Shaping a minibinder against a Veillonella methyltransferase

The binder covers a mostly helical surface on a class I SAM-dependent methyltransferase from Veillonella, where small and hydrophobic residues lie among charged side chains and adjoining loops. It is a 75-residue minibinder, and meets this surface mainly through helices 2 and 3 and the loop between them.

Target sequence: MKARPMMDRLEAVFDIVPHAESIADIGTDHGYLAVELIVRGKAKRVIAGDVHKGPLESAKSYVTSRGLSNVIDCRLGDGLQVTKKGELNGAICCGMGGFLMRDIVENGPEPLEFYVLQPQNGQAELRQYMVEKGYRIVKEIIMKDMGKMYTAFVAVRSDCVDTYGDNASYSIHSDDALYDTLPKTSILWSVGALLAKEKPALWNEYVDFLIYQRQCALDGMTVELSHTEKYKQLQHEIDELASLR

Starting binder sequence: SSMTAEELGRRLKEEAKKSGEVDKKDLFAILLFLPPEGQVSRDDAEIILEFLKQRAEENPEAYGPLLRIVEEYLS

Predicted structure:
């Protein structure tokens, strides 16, 4: 029985997961994270869910090969609808669109104590949704994997902040108003307000990547499109991003 | 169209890979006009359509299929 190494992206997500009794790994990627949550002591029980039978069977095979079928339950189904009220402390969703993640959270049987979310898009709207739903974003990270940059964050239900507040890396106290006072139009919903405050090691690369994306769009637009509100907005966003370095 | 902006973006990305001749800058420009959910506004969809028409005149094999996808979305 031999552990397979996780991708750098999944290892970084693993590092920020709270310790809890029971955690769901939704959209499990071959069961790698689910197994590591048990073996490395982040959880005592895991539900690994996927809507697709192929990926789920791959996860079941790996879990079985590691002798963990008694503590990792692989379930076929849509998001958190494979779970019941009272089964979970929190859930992890990686590598999905932010609006799909919003739907997974909204359509689950109960608001969980925490979510660990790595959205591929819709980051601003997902952050706004979690804050409006009564969650505090307590940790954000930037990750690099195979030359691509990703972000993830931990949202803790506001009444559970003390339960998870012993994690020294979490921004539990002085920063709790950071998103509450942020205008909905602020670029920091997209960028990550905690990331902009902390400026972690990958901060400059991340900001340069966000600028590059916008500059590529501007370069692709014709002269006829340079008068559009979209063009003006992108130019303004580049200026804002440059100021955040 | 019953297609969402997310589905439109996915189809455009998949189609762009087939020829290998779609400029990444053009693809980024188009994708930034797409909201993450719901429908593309009429104004933005017309901007994307005109953008693609110009490119398809110069490279119809690469951009023609993208143009047809956006035309289908608008129909």
């Amino acid at each position: 029985m031999k552990a397979r190494p996780m991708m750098d992206r999944l290892e970084a997500v693993f590092d920020i997961v709270p310790h809890a009794e029971s955690i769901a790994d939704i959209g499990t990627d071959h069961g790698y994270l689910a197994v590591e949550l048990i073996v490395r002591g982040k959880a005592k029980r895991v539900i690994a869910g996927d809507v697709h039978k192929g990926p789920l069977e791959s996860a079941k095979s790996y879990v079985t090969s590691r002798g963990l079928s008694n503590v990792i339950d692989c379930r076929l189904g849509d998001g958190l609808q494979v779970t019941k009220k009272g089964e979970l402390n929190g859930a992890i969703c990686c590598g999905m669109g932010g609006f799909l993640m919003r739907d997974i959270v909204e359509n689950g049987p109960e608001p969980l104590e925490f979510y660990v979310l790595q959205p591929q898009n819709g980051q601003a709207e997902l952050r706004q949704y979690m804050v409006e739903k009564g969650y505090r974003i307590v940790k954000e990270i930037i990750m690099k994997d195979m030359g691509k940059m990703y972000t993830a964050f931990v949202a803790v239900r506001s009444d559970c902040v003390d339960t998870y507040g012993d994690n020294a890396s979490y921004s539990i106290h002085s920063d709790d108003a950071l998103y509450d006072t942020l205008p909905k139009t602020s670029i920091l919903w997209s960028v990550g307000a905690l990331l902009a405050k902390e400026k972690p090691a990958l901060w400059n690369e991340y900001v340069d990547f966000l600028i590059y994306q916008r500059q590529c769009a501007l370069d692709g637009m014709t002269v006829e499109l340079s008068h559009t509100e979209k063009y003006k907005q992108l130019q303004h966003e580049i200026d804002e991003l440059a100021s955040l370095r | 169209s019953s297609m969402t902006a997310e589905e439109l973006g996915r189809r455009l990305k998949e189609e762009a890979k087939k020829s290998g001749e779609v400029d990444k800058k053009d693809l980024f420009a188009i994708l930034l006009f797409l909201p993450p959910e719901g429908q593309v506004s009429r104004d933005d969809a017309e901007i994307i359509l005109e953008f693609l028409k110009q490119r398809a005149e110069e490279n119809p094999e690469a951009y023609g299929p993208l143009l047809r996808i956006v035309e289908e979305y608008l129909s």

All structures and outcomes here come from computation, not from laboratory measurement. Each trial mutates the best design so far and is judged against it.

Trial 1. Problem: What do K25R and A29K do in helix 2? Solution: The pair is predicted to be deleterious. Originally, binder Lys25 forms a salt bridge with target Asp219, and binder Ala29 rests against target Ala217. The variant cannot be placed reliably; a long lysine may not fit where alanine sits.

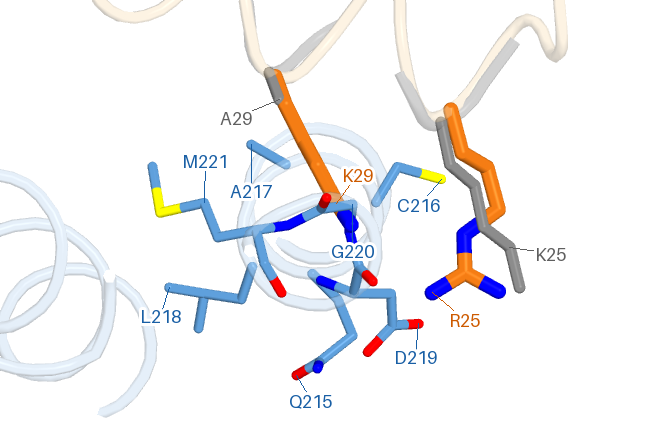
K25R and A29K overlaid on the earlier pose near target Cys216, Ala217 and Asp219, with old side chains gray, new ones orange and target residues blue. Only one of the repeated predictions is pictured each time, with dashes for its possible hydrogen bonds; the text follows the consensus of the predictions, so the two can differ.

Trial 2. Problem: How do A29L and F33E fare in the same helix? Solution: They are expected to reduce affinity. Binder Phe33 normally lies against target Met221 and Lys230. No dependable model emerges, but glutamate plausibly sacrifices hydrophobic packing, while leucine may crowd target Ala217.

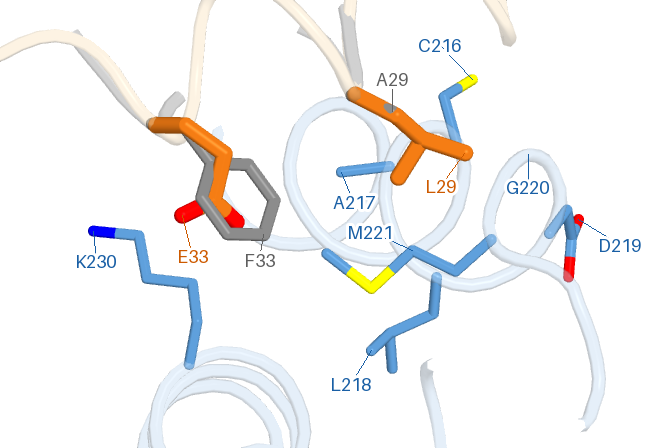
A29L and F33E overlaid on the earlier pose near target Ala217, Met221 and Lys230.

Trial 3. Problem: What about E37I in the loop with R55D in helix 3? Solution: Predicted affinity falls. The mutations remove the side chains behind binder Glu37's salt bridge to target Arg102 and binder Arg55's hydrogen bond to the backbone of target Gly220. Either could matter, and the new arrangement is uncertain.

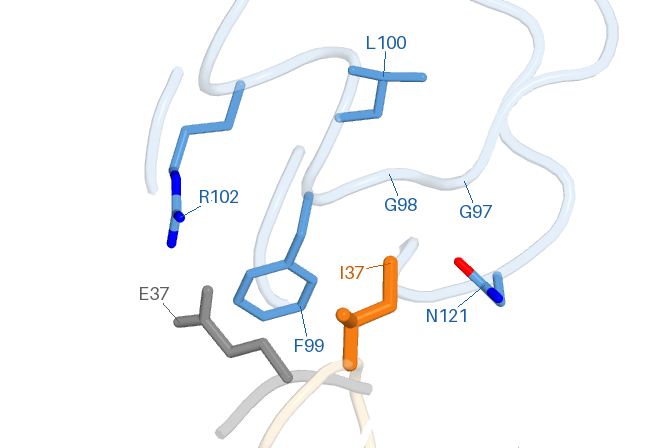
E37I overlaid on the earlier pose near target Phe99 and Arg102.

Trial 4. Problem: What if those positions take E37Q and R55L? Solution: This is also predicted to be deleterious, again without a trustworthy structure. Glutamine keeps glutamate's shape but lacks its charge, and a leucine side chain cannot donate arginine's hydrogen bond.

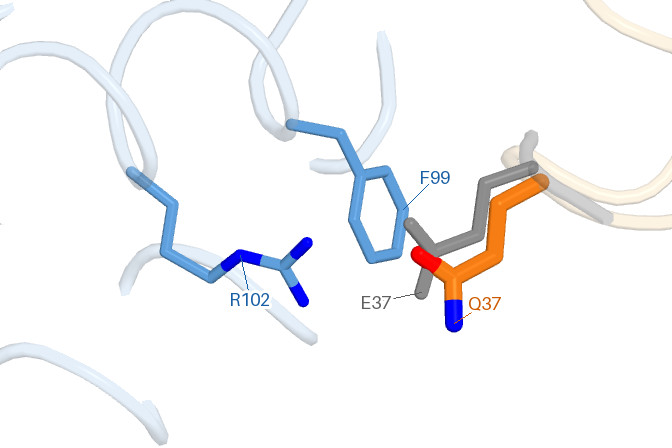
E37Q with target Phe99 and Arg102.

Trial 5. Problem: How do two acidic mutations, K25E and P36D, fare? Solution: They are expected to reduce affinity. The variant's placement is unresolved, but glutamate may repel target Asp219, and aspartate seems a poor substitute for the proline ring against target Phe99.

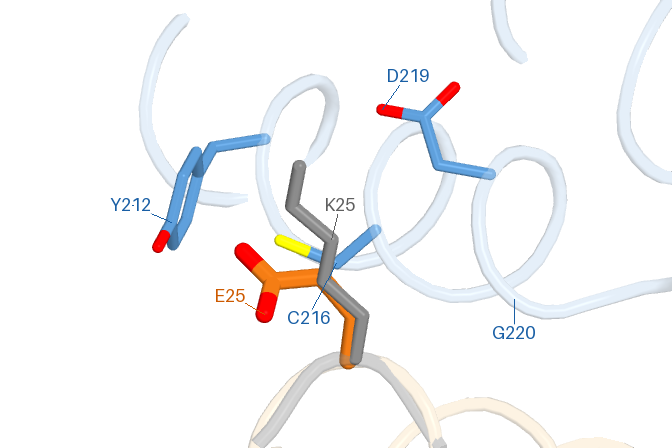
K25E overlaid on the earlier pose near target Cys216 and Asp219.

Trial 6. Problem: What does L32V do in helix 2? Solution: It is expected to enhance affinity greatly, and is carried forward. Valine keeps leucine's contacts with target Ala217 and Leu234 and adds Lys230, while binder Phe33 reaches target Leu225. The shorter side chain may let the helices nest better, outweighing the loss of binder Lys25's salt bridge and Arg55's hydrogen bond.

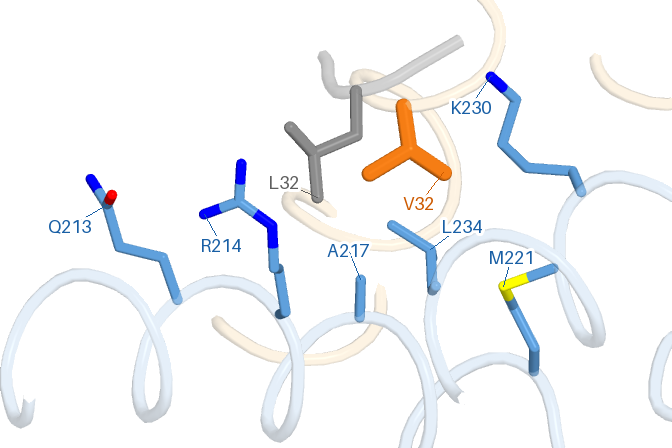
L32V with target Ala217, Lys230 and Leu234.

Trial 7. Problem: What follows from two charge reversals, E6R and K25E? Solution: The prediction is strongly deleterious. Binder position 6, in helix 1, only grazes the target before and after. Binder Glu25 still meets target Cys216 and Asp219, but brings two negative charges together, and the binder shifts. Repulsion is a likely contributor, though it is not isolated.

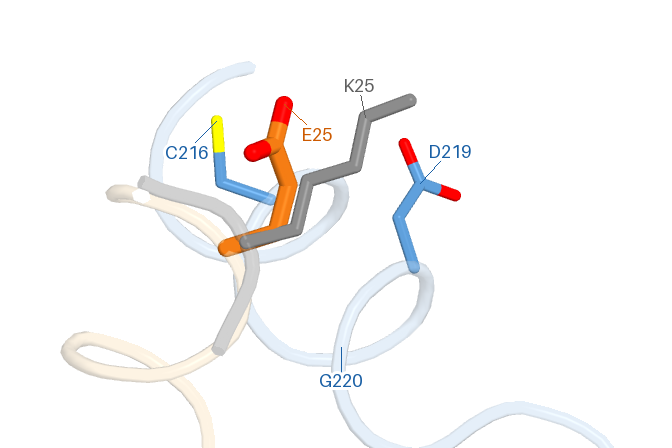
K25E with target Cys216, Asp219 and Gly220.

Trial 8. Problem: How does the loop respond to E37M alone? Solution: The mutation is expected to reduce affinity. Methionine touches target Phe99 and Arg102 but cannot form glutamate's salt bridge with the arginine. Lost charge would fit the isoleucine and glutamine variants too.

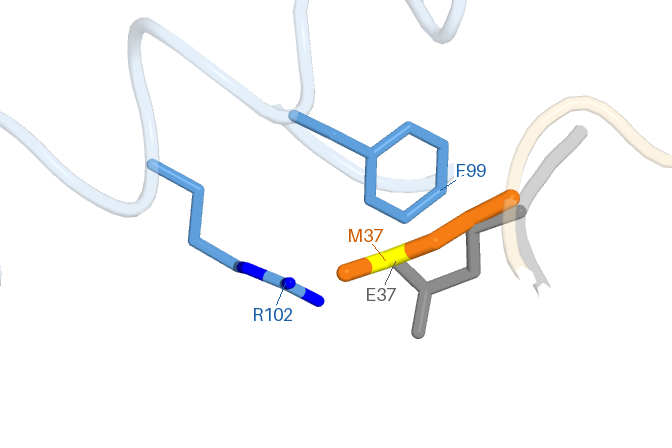
E37M with target Phe99 and Arg102.

Trial 9. Problem: What happens when F28M and F51I replace rings in helices 2 and 3? Solution: The pair is predicted to be beneficial, and both stay. Binder position 28 keeps target Gln213 and Cys216 and trades Ala217 for Phe209, while position 51 moves from target Leu225 to Gly220 and Met221. The binder settles differently, perhaps because slimmer hydrophobic groups fit better; neither mutation can claim sole credit.

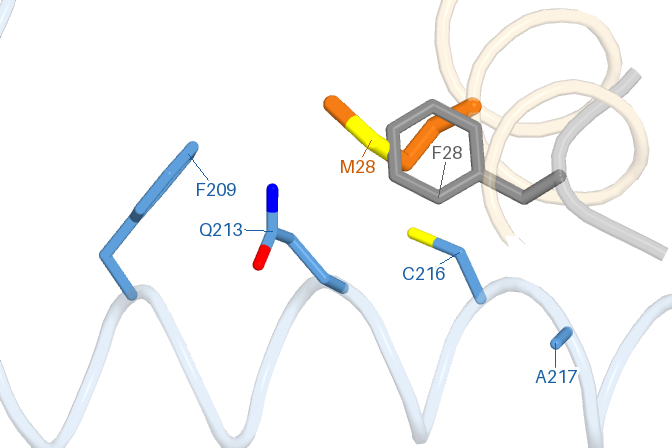
F28M with target Phe209, Gln213, Cys216 and Ala217.

Trial 10. Problem: What is the effect of D44Q in helix 3? Solution: Reduced affinity is expected. Binder Asp44 forms a salt bridge with target Lys230, whereas neutral glutamine finds no lasting partner. The binder shifts, suggesting that the charge pair helps position it.

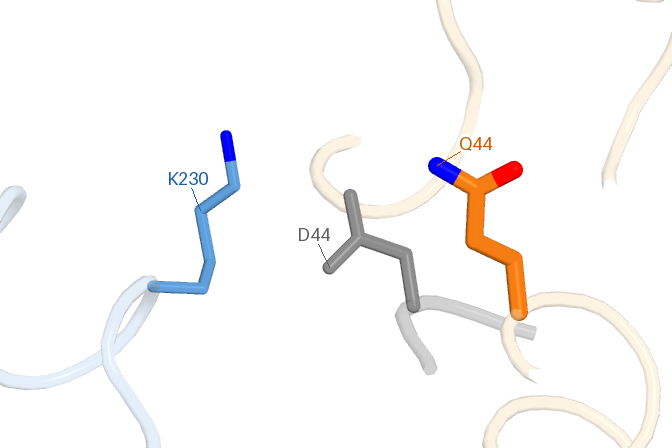
D44Q with target Lys230.

Trial 11. Problem: How do M28A and P36D act together? Solution: They are predicted to be deleterious. Alanine loses methionine's reach to target Phe209 and Gln213. Aspartate keeps target Phe99 but gives up proline's contacts with Asn121 and Gly122, and sits near the negative Glu125. Both lost packing and repulsion may contribute.

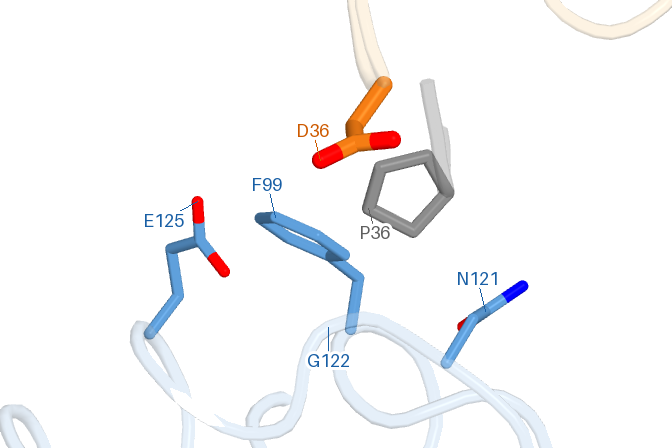
P36D with target Phe99, Asn121, Gly122 and Glu125.

Trial 12. Problem: What does I51P do in helix 3? Solution: It is expected to reduce affinity sharply. Isoleucine rests on target Gly220 and Met221, while the proline variant yields no reliable complex. Proline lacks the backbone hydrogen that a helix uses for bonding, so it may distort this segment.

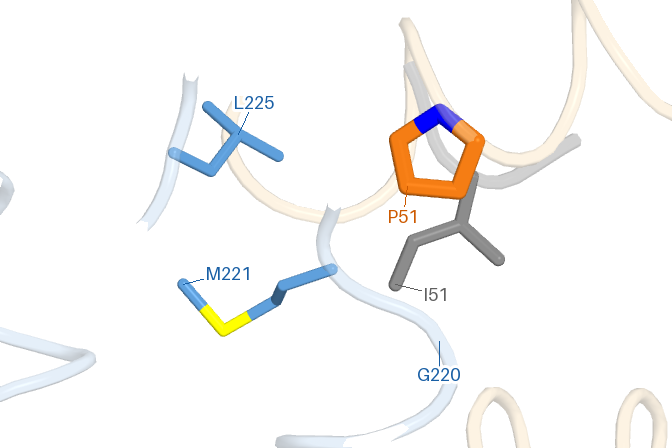
I51P overlaid on the earlier pose near target Gly220, Met221 and Leu225.

Trial 13. Problem: What comes of L31A in helix 2 with Q54R in helix 3? Solution: The combination is predicted to be beneficial and becomes the best design so far. Binder position 31 has no persistent target contact either way, and arginine, like glutamine, touches target Thr222. Binder Val32 regains target Leu234, while binder Glu50 leaves target Leu225. These contacts do not clearly explain the gain.

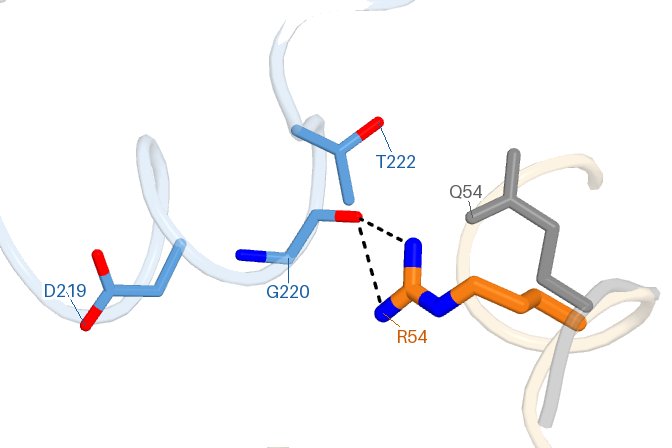
Q54R with target Asp219, Gly220 and Thr222.

Trial 14. Problem: How does I51H fare? Solution: Expected affinity drops. Histidine exchanges isoleucine's contact with target Gly220 for Met221, Thr222 and Leu225, and binder Arg54 loses target Thr222. A polar ring may fit less well than a compact aliphatic group, despite touching more residues.

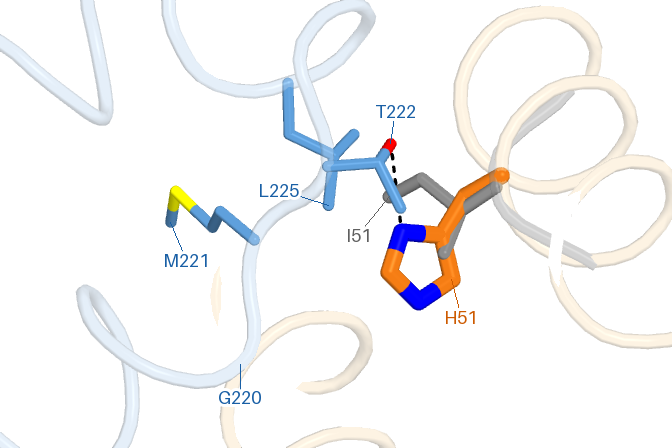
I51H near target Gly220, Met221, Thr222 and Leu225, with the old binder overlaid on the new pose.

Trial 15. Problem: What does D44T change? Solution: It is predicted to be strongly deleterious. Like glutamine, threonine forfeits the salt bridge to target Lys230, and the binder moves. Binder Met28 also loses target Cys216, and binder Val32 loses target Leu234. Threonine's modest helix propensity might add to the cost.

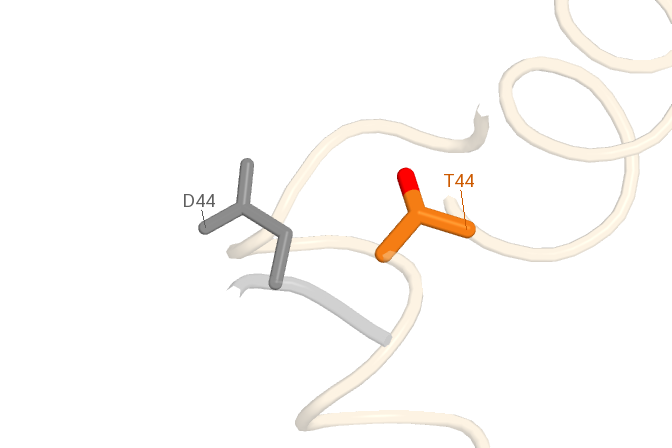
D44T, with the old binder overlaid on the new pose.

Trial 16. Problem: What about the hydrophobic swaps M28L and P36I? Solution: Together they are expected to reduce affinity. Leucine retains target Tyr212 and Cys216 but misses Phe209 and Gln213, which unbranched methionine reaches. Isoleucine preserves proline's contacts, though it may loosen the loop. Their effects cannot be separated.

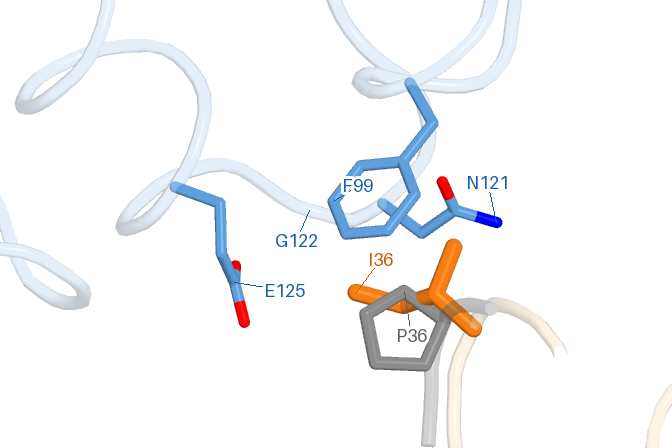
P36I with target Phe99, Asn121, Gly122 and Glu125.

Trial 17. Problem: How does helix 2 take K25F? Solution: The mutation is predicted to be deleterious. Lysine lies against target Tyr212 and Cys216, whereas phenylalanine touches only the tyrosine. A flexible, positive side chain may better suit this spot near target Asp219, even without a salt bridge.

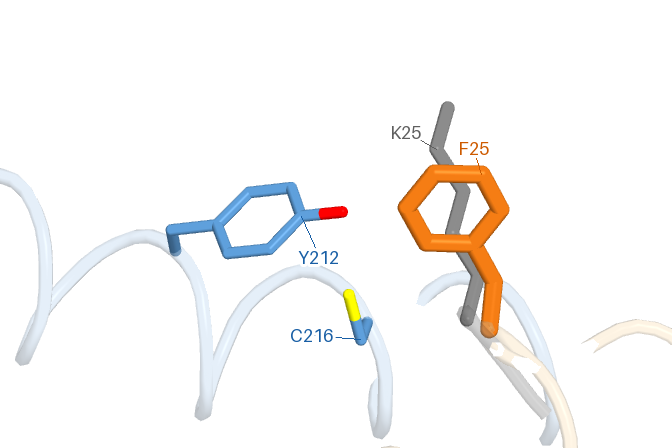
K25F with target Tyr212 and Cys216.

The best design overall comes from trial 13 and carries F28M, L31A, L32V, F51I and Q54R. Its interface is modelled with confidence, and its predicted affinity is far above that of the start.

Final binder sequence: SSMTAEELGRRLKEEAKKSGEVDKKDLMAIAVFLPPEGQVSRDDAEIILEILKRRAEENPEAYGPLLRIVEEYLS

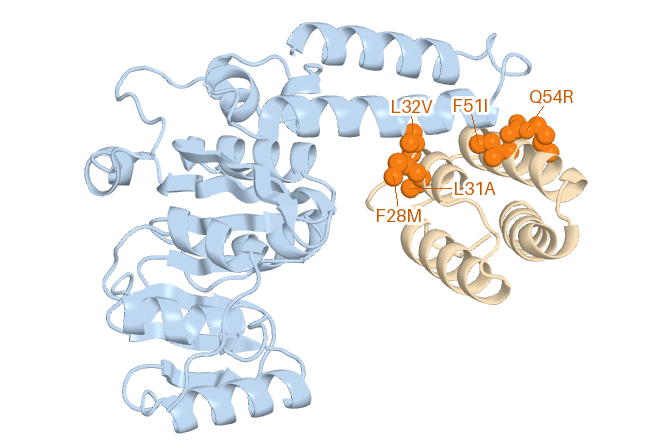
The final complex, with the target pale blue, the binder pale orange and side chains that differ from the start as orange spheres.

The predictions favor a hydrophobic face of well-matched sizes along the target stretch from Phe209 to Leu234. On binder helix 2, that means flexible Lys25 and Met28, small Ala29, compact Val32 and aromatic Phe33, with valine the only gain traced to a single mutation. On helix 3, aliphatic Ile47 and Ile51 cover target Gly220, Met221 and Leu225, and binder Arg54 meets target Thr222. In the loop, binder Pro36 supplies a rigid ring against target Phe99.

They also favor acidic side chains at two binder positions: Asp44, which pairs with target Lys230, and Glu37, although its salt bridge to target Arg102 is absent from the final model. Single mutations argue against neutralizing either acid, against proline or histidine at binder position 51, and against phenylalanine at 25. Paired mutations suggest, less firmly, avoiding negative charge at 25, 33 and 36, bulk at 29, and side chains shorter than methionine at 28.